Scientist: An arginine stands out on a strand of our target, the mRNA interferase MazF from Asanoa, with another arginine and a proline right after it. What suits such a site in an antibody Fv?

The target sequence is: MRAGTLYIADLGERHIRGAEQVGRRPVLIVHSHDYARIPNLALICPLTSTNRGVPNHVPLVPDAENGLRTPCFVMTEQIRAIDLGYLHRQVGRIGNAVLAEVLTILTERLIARR

The starting Fv is: VH: QVQLQESGPGLVKPSETLSLTCTVSGFSITNAELHWVRQAPGKGLEWLGVILHENMANYNTPFTSRLTISVDTSKNQFSLKLSSVTAADTAVYYCARYHKIGFDHWGQGTLVTVSS VL: EIVLTQSPDFQSVTPKEKVTITCRASQSVSSKLHWYQQKPDQSPKLLIKHASTLESGIPSRFSGSGSGTDFTLTINSLEAEDAATYYCQQDLAFPLTFGQGTKLEIK

Predicted starting complex, target first:
């Protein structure tokens, strides 16, 4: 599983409370090659079709390579590890420029720097 | 008892829109993975598309400009609309549930004939 | 798009014999390949999931094997009720695709 690949994932149903995204939806693989050696885990960011107009949501325009049919947004703040058993079908791959934008937000804006 | 049932007109004129509804029971439609699959007479199965959470859809490549799949949770239904039909769209249309691994439940299918 | 090619397209078979149907993928699908049975005028029925796992309620005479690009459905002792068309299907990637089908008839 390579960074930049979109999969359908089952994120389950949320308990009564929480801001975490749930449901069966596309997710973006963001883990490094070294992280991919960890058995049964993937590091992902979920997609949403809702435009909330915030800078940490990266827009994805549907194209043949990414396999999307509706405009979507990568929710970088919703990054999480999930068991590989929750990943289902590959949808496609995003472009390198968009992946770099996502990875920049993850590394420079969301994670504390020393 | 999981059930899916297709309904809609059996005859559609060329250039018009084919419209079908699948009524489901025995499970929650809200987070289900629901698909349309068709089969031309004497031919194999052809996947048309799926609808997922938040109305996120994916369509087979030949249908991206003509196909719409939508869900109505209040009626426990999801639908297919295929615009600009030709005789090549004559087929039995199935709605089906994809439950983690494979199509585990199918509707009975409904034949739609495209003819003048 | 992942193309699935089944062989044979058609086979006339004698009851009690072993029948083998193959499915070849145009690229690796890992083990994400499933088999369906469709009897005349009926909806498809899931037989085998993940290449080799028998669906609940399916007779043990059905089995599946393979990984990557080459897959096999086997019926070890054919019964008259097994006359049907069989399809393989992959769910590694969208679009989901089916093989063209293999029709089995009883002699």

Colleague: Every structure and outcome here comes from computed models of the complex, not from measurement. HC and LC mark the binder's heavy and light chains, each numbered sequentially, and residues without either label belong to MazF. Each candidate is compared with the parent sequence, the best design so far. At first that is the starting Fv, which has no reliable placement on MazF.

Scientist: What does HC E33→Y do in CDR-H1?

Colleague: It is predicted to be deleterious. An acid gives way to an aromatic ring, but neither version docks convincingly, so contacts cannot say why.

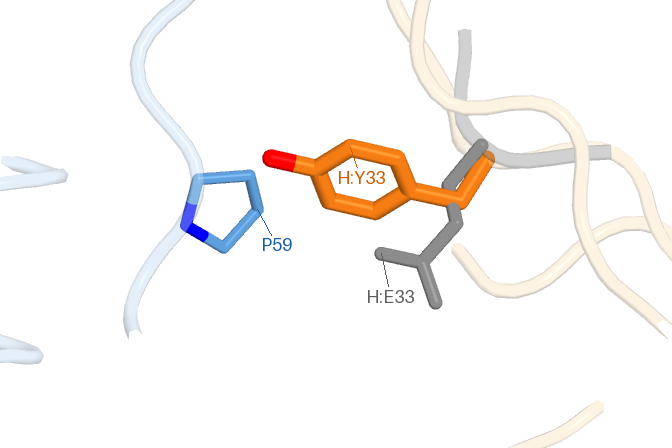
HC E33→Y near target P59, with the old binder laid onto the new pose; close-ups show the old side chain gray, the new one orange and target residues blue. These views use one predicted model apiece and draw its polar contacts as dashes; the discussion ignores those that don't recur across predictions.

Scientist: And HC L52→T, in CDR-H2?

Colleague: That replacement is predicted to be harmful. Threonine offers less hydrophobic surface than leucine, though the pose stays too uncertain to confirm that explanation.

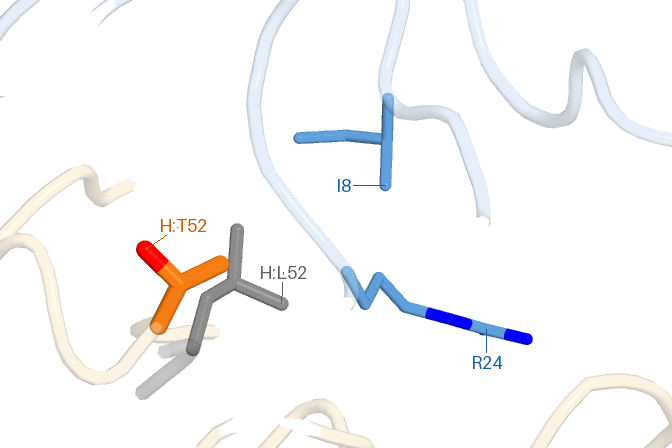
HC L52→T with target I8 and R24.

Scientist: What about an acid there, HC L52→E?

Colleague: It is predicted to destabilize the complex. Negative charge might seem suited to an arginine-rich site, but no dependable pose emerges.

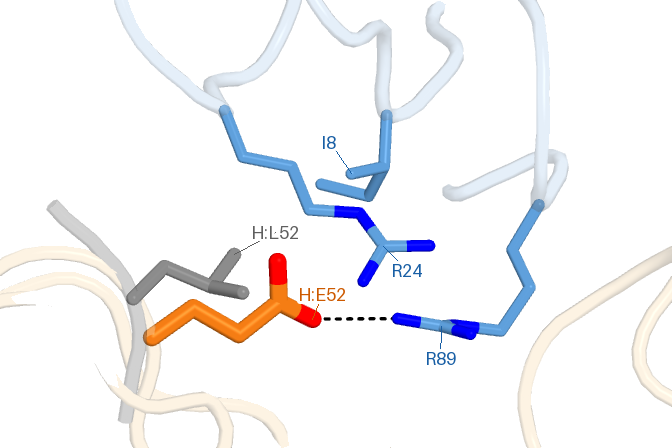
HC L52→E with target I8, R24 and R89.

Scientist: How does HC E33→D fare?

Colleague: It is predicted to be harmful. Aspartate keeps the charge on a shorter side chain, so reach may matter, although there are no trustworthy contacts to compare.

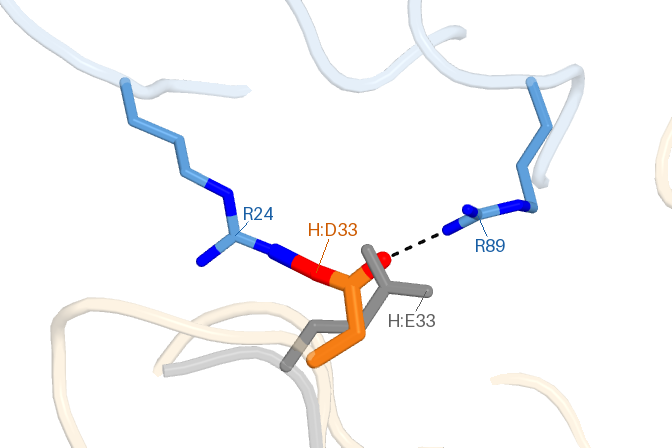
HC E33→D with target R24 and R89, the old binder laid onto the new pose.

Scientist: What about HC H99→Y, in CDR-H3?

Colleague: This is predicted to be beneficial, and it enters the parent sequence. The Fv now has a credible pose, yet the tyrosine makes no consistent contact with MazF. It may act indirectly, perhaps by shaping the loop.

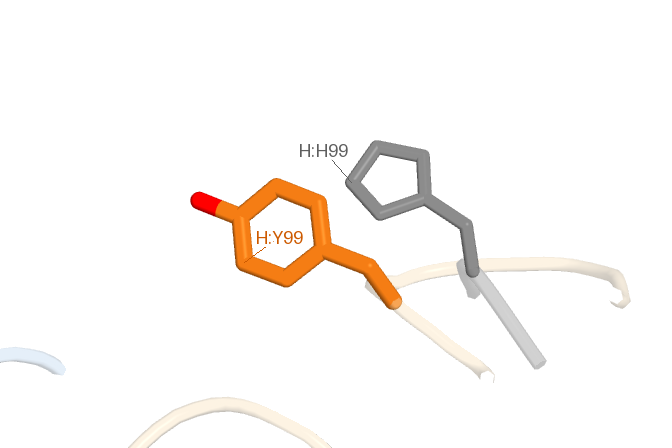
HC H99→Y, with no target residue close enough to draw.

Scientist: On that background, HC L52→V?

Colleague: It is predicted to be strongly deleterious. Leucine grazes I8, R24, R25 and P26, whereas valine leaves the docking uncertain. The shorter side chain may fail to reach that patch.

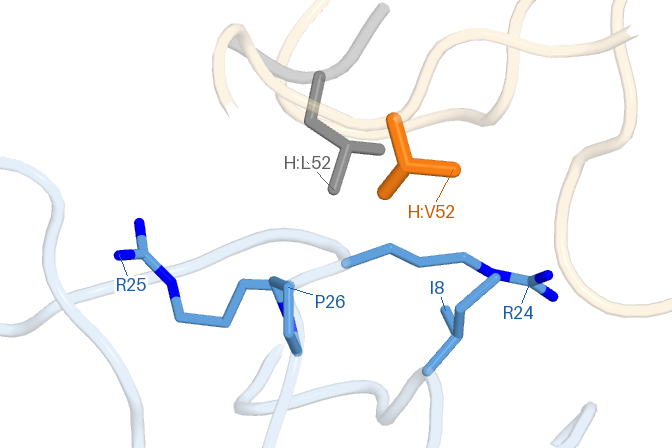
HC L52→V with target I8, R24, R25 and P26.

Scientist: And HC E33→W?

Colleague: That is predicted to destabilize the complex severely. The glutamate rests against R24 and forms salt bridges with R24 and R89. Tryptophan cannot pair with those charges, which plausibly explains why the defined pose disappears.

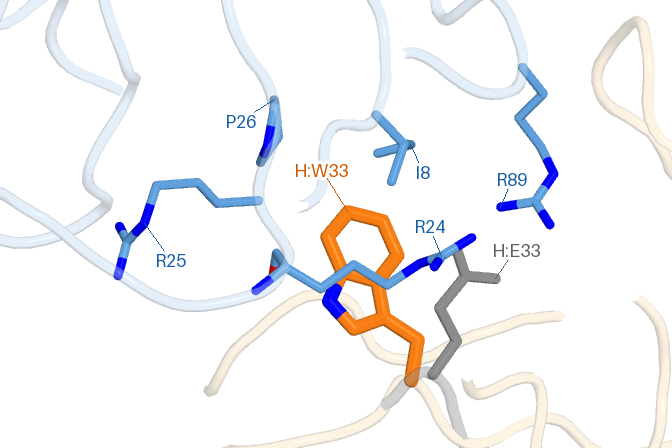
HC E33→W laid onto the earlier design's pose, with target I8, R24, R25, P26 and R89.

Scientist: What happens with HC H53→W, in CDR-H2?

Colleague: The candidate is predicted to be harmful. Histidine only brushes R24 and R25, while tryptophan lies against R25, and LC D91 gains packing and a salt bridge with R89. These added contacts do not explain the decline.

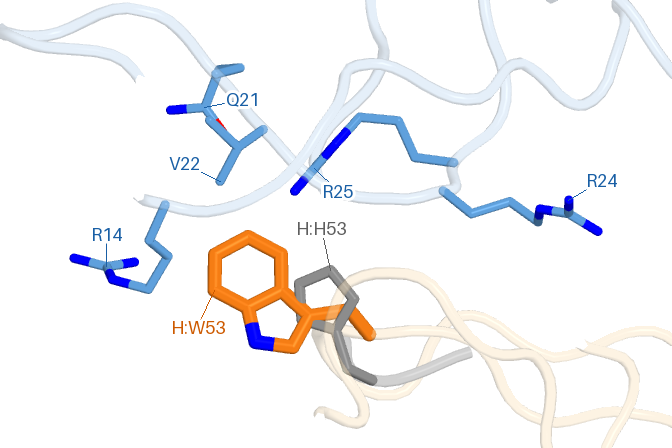
HC H53→W with target Q21, V22, R24 and R25.

Scientist: What of LC D91→E, in CDR-L3?

Colleague: It is predicted to be deleterious. Aspartate lightly contacts R89, and glutamate just reaches H88 and R89, while HC Y98 settles against R89. The longer acid gains no salt bridge, but the reason for the loss is unclear.

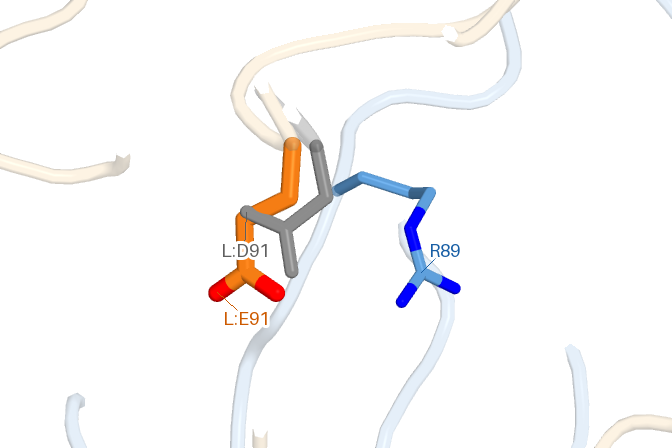
LC D91→E with target R89.

Scientist: And HC M56→L, in CDR-H2?

Colleague: It is predicted to be very harmful. Methionine nestles against P26 and C72, and with leucine the Fv has no clear placement. That surface may need a flexible, unbranched side chain.

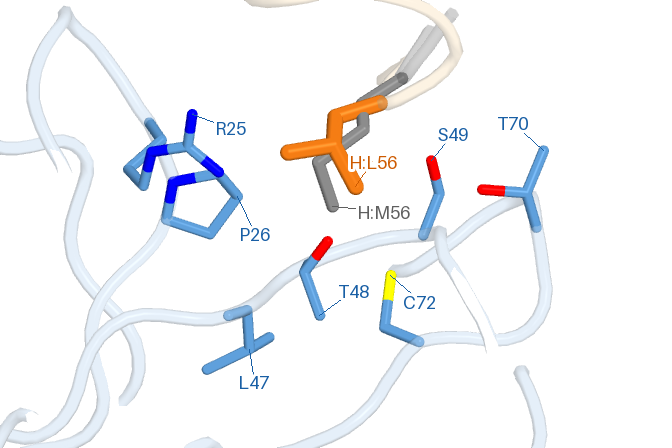
HC M56→L with target residues including P26, T48 and C72.

Scientist: How about HC H53→Q?

Colleague: This replacement is predicted to destabilize the complex. Histidine's light contacts give way to a hydrogen bond between main chains with R24, and HC A32, HC R97 and HC Y99 meet Q21. However, HC T30 loses its own backbone bond to R24, possibly a poor trade.

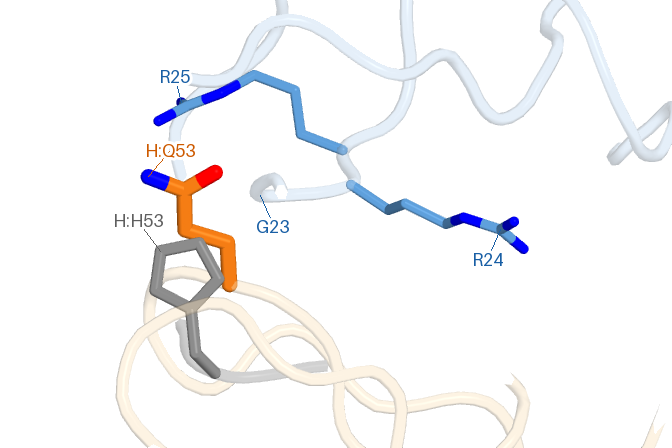
HC H53→Q with target G23, R24 and R25.

Scientist: What does HC N31→D do in CDR-H1?

Colleague: It is predicted to be deleterious. Asparagine sits against E13 and hydrogen-bonds to it, whereas aspartate hardly meets it, probably because the acids repel. HC T30 and HC K100 also lose backbone bonds to R24, despite gains for HC H53 with R24 and R25, and HC Y98 with R89.

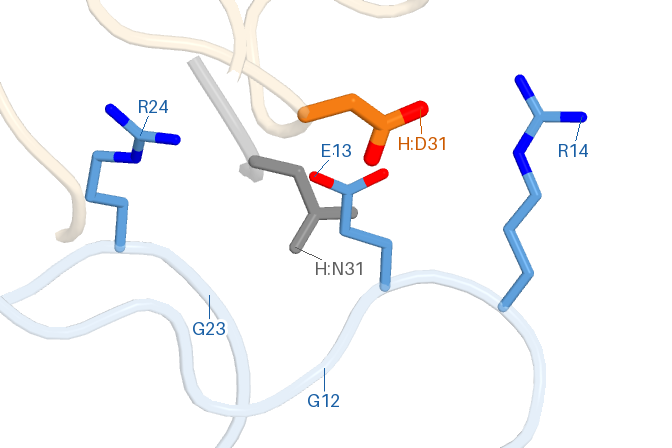
HC N31→D with target residues including E13 and R24.

Scientist: And LC A93→R, in CDR-L3?

Colleague: It is predicted to stabilize the complex, so it joins HC H99→Y in the parent sequence. Alanine and arginine both merely skim R89 and Q90, leaving the gain unexplained.

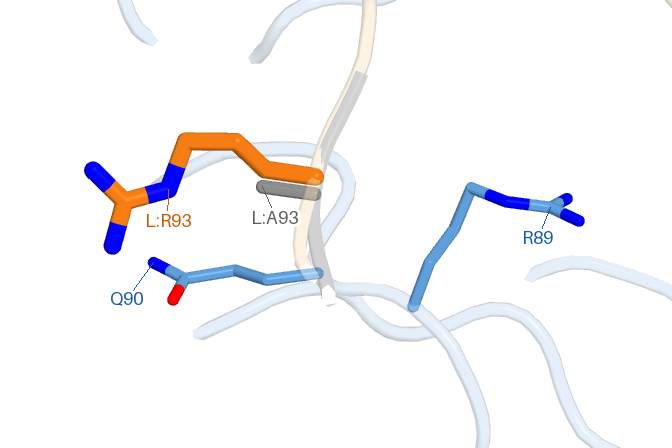
LC A93→R with target R89 and Q90.

Scientist: Next door, LC L92→N?

Colleague: That is predicted to be neutral, and leucine stays. Either residue bonds through its backbone to the backbone of Q90, which may explain the tolerance. HC M56 gains contact with T48, and LC K32 a hydrogen bond to the H88 backbone, without net benefit.

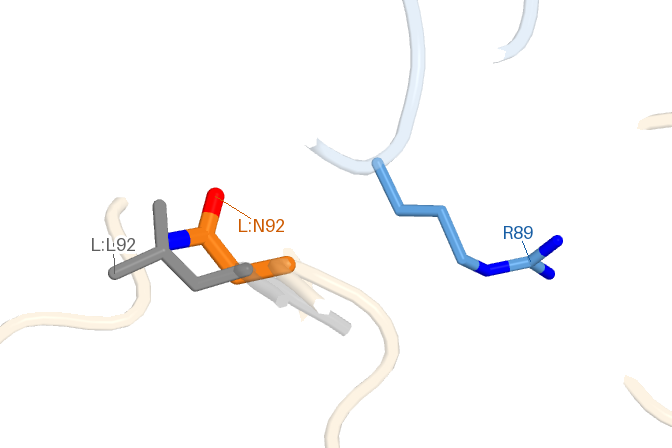
LC L92→N with target R89.

Scientist: What about LC K32→H, in CDR-L1?

Colleague: It is predicted to be highly deleterious. Lysine brushes L87 and H88, while histidine keeps no lasting contact. Length or charge could matter, but such faint contacts hardly account for so large an effect.

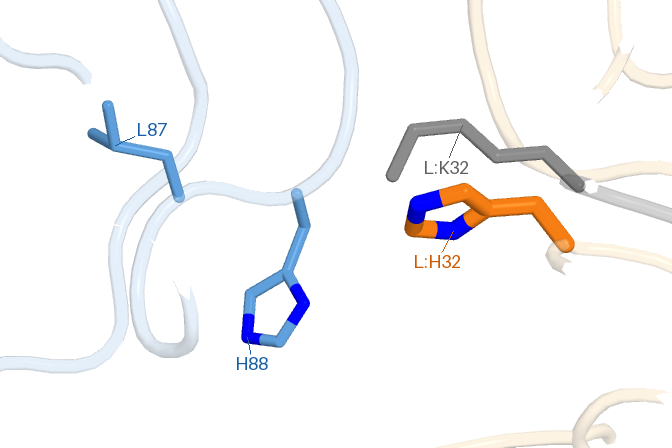
LC K32→H with target L87 and H88.

Scientist: And LC D91→G?

Colleague: This is predicted to destabilize the complex greatly. In the current parent sequence, the aspartate forms a salt bridge with R89. Glycine removes the charge and may loosen the loop, and no reliable pose remains.

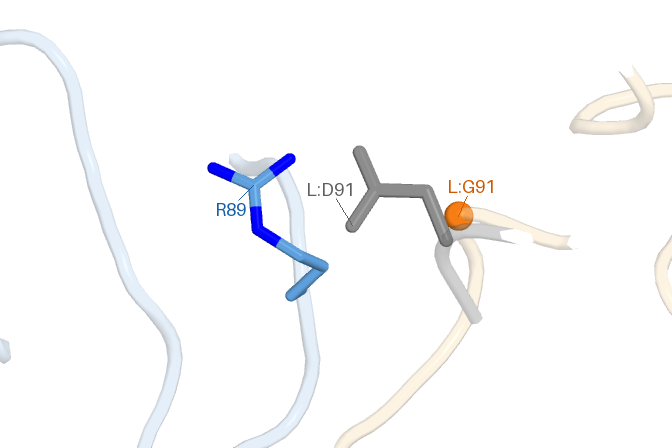
LC D91→G with target R89.

Scientist: How does HC L52→W compare?

Colleague: It is predicted to be harmful. Leucine rests on P26, while tryptophan covers both I8 and P26, and HC T64 meets R69. More contact does not help, perhaps because the bulky ring fits less comfortably.

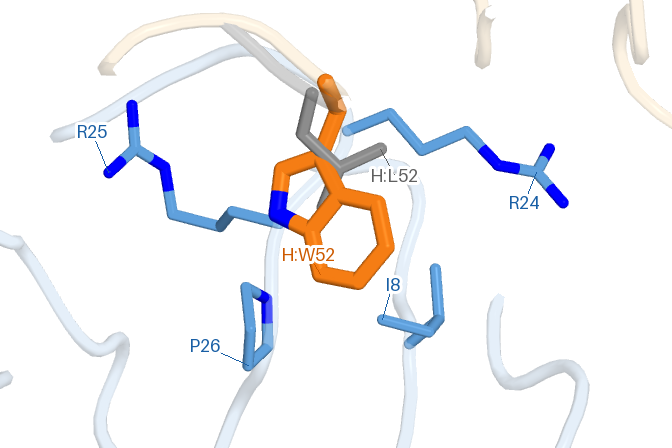
HC L52→W with target I8, R24, R25 and P26.

Scientist: What about HC Y98→I, in CDR-H3?

Colleague: It is predicted to be helpful and is carried forward. Both side chains only graze R24 and R89, but the neighboring HC Y99 gains a hydrogen bond from its backbone to R24. Isoleucine may let the loop sit more favorably.

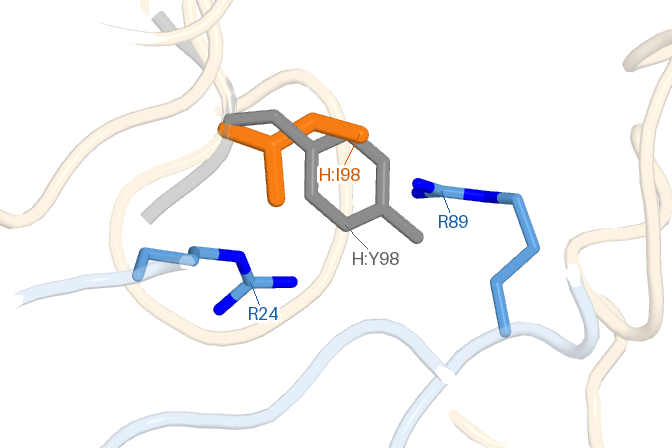
HC Y98→I with target R24 and R89.

Scientist: Which candidate is best overall?

Colleague: The one carrying HC Y98→I/HC H99→Y/LC A93→R. It is predicted to be far better than the start, with a confidently modelled interface.

Its sequence is: VH: QVQLQESGPGLVKPSETLSLTCTVSGFSITNAELHWVRQAPGKGLEWLGVILHENMANYNTPFTSRLTISVDTSKNQFSLKLSSVTAADTAVYYCARIYKIGFDHWGQGTLVTVSS VL: EIVLTQSPDFQSVTPKEKVTITCRASQSVSSKLHWYQQKPDQSPKLLIKHASTLESGIPSRFSGSGSGTDFTLTINSLEAEDAATYYCQQDLRFPLTFGQGTKLEIK

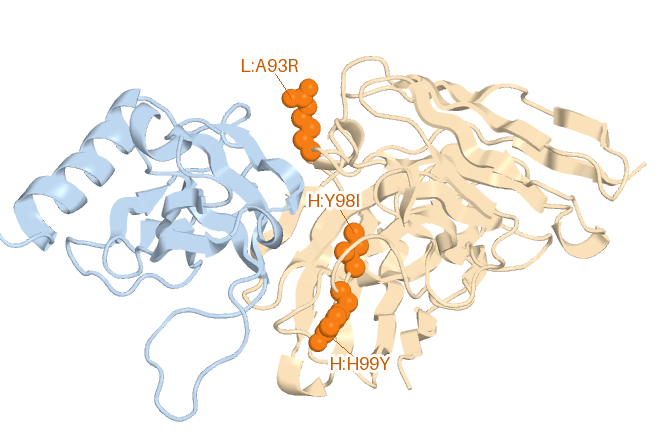
The whole final complex, with the target pale blue, the binder pale orange and side chains that differ from the start as orange spheres.

Scientist: So what does this target want from a binder?

Colleague: The predictions favor acids placed precisely against its arginines: HC E33 with R24 and R89, LC D91 with R89, and HC E54 with R25. HC E54 also hydrogen-bonds to T48 and S49, though no replacement tests it.

They also favor fitted hydrophobic side chains, with HC L52 and HC M56 on P26. Among positions left unvaried, LC F94 lies against I8, R89 and V91, LC L96 against R89, and HC Y59 against R69.

Backbone hydrogen bonds tie HC T30, HC Y99 and HC K100 to R24, and LC L92 and LC F94 to Q90. Loop shape may therefore underlie the preference for HC I98 and HC Y99. LC R93, which rests on Q90 in the final model, is preferred to alanine.

The predictions argue against resizing or removing the acids at HC 33 and LC 91, putting an acid opposite E13, swapping the leucine or methionine over P26, and disturbing HC H53 or LC K32 just because their contacts look slight.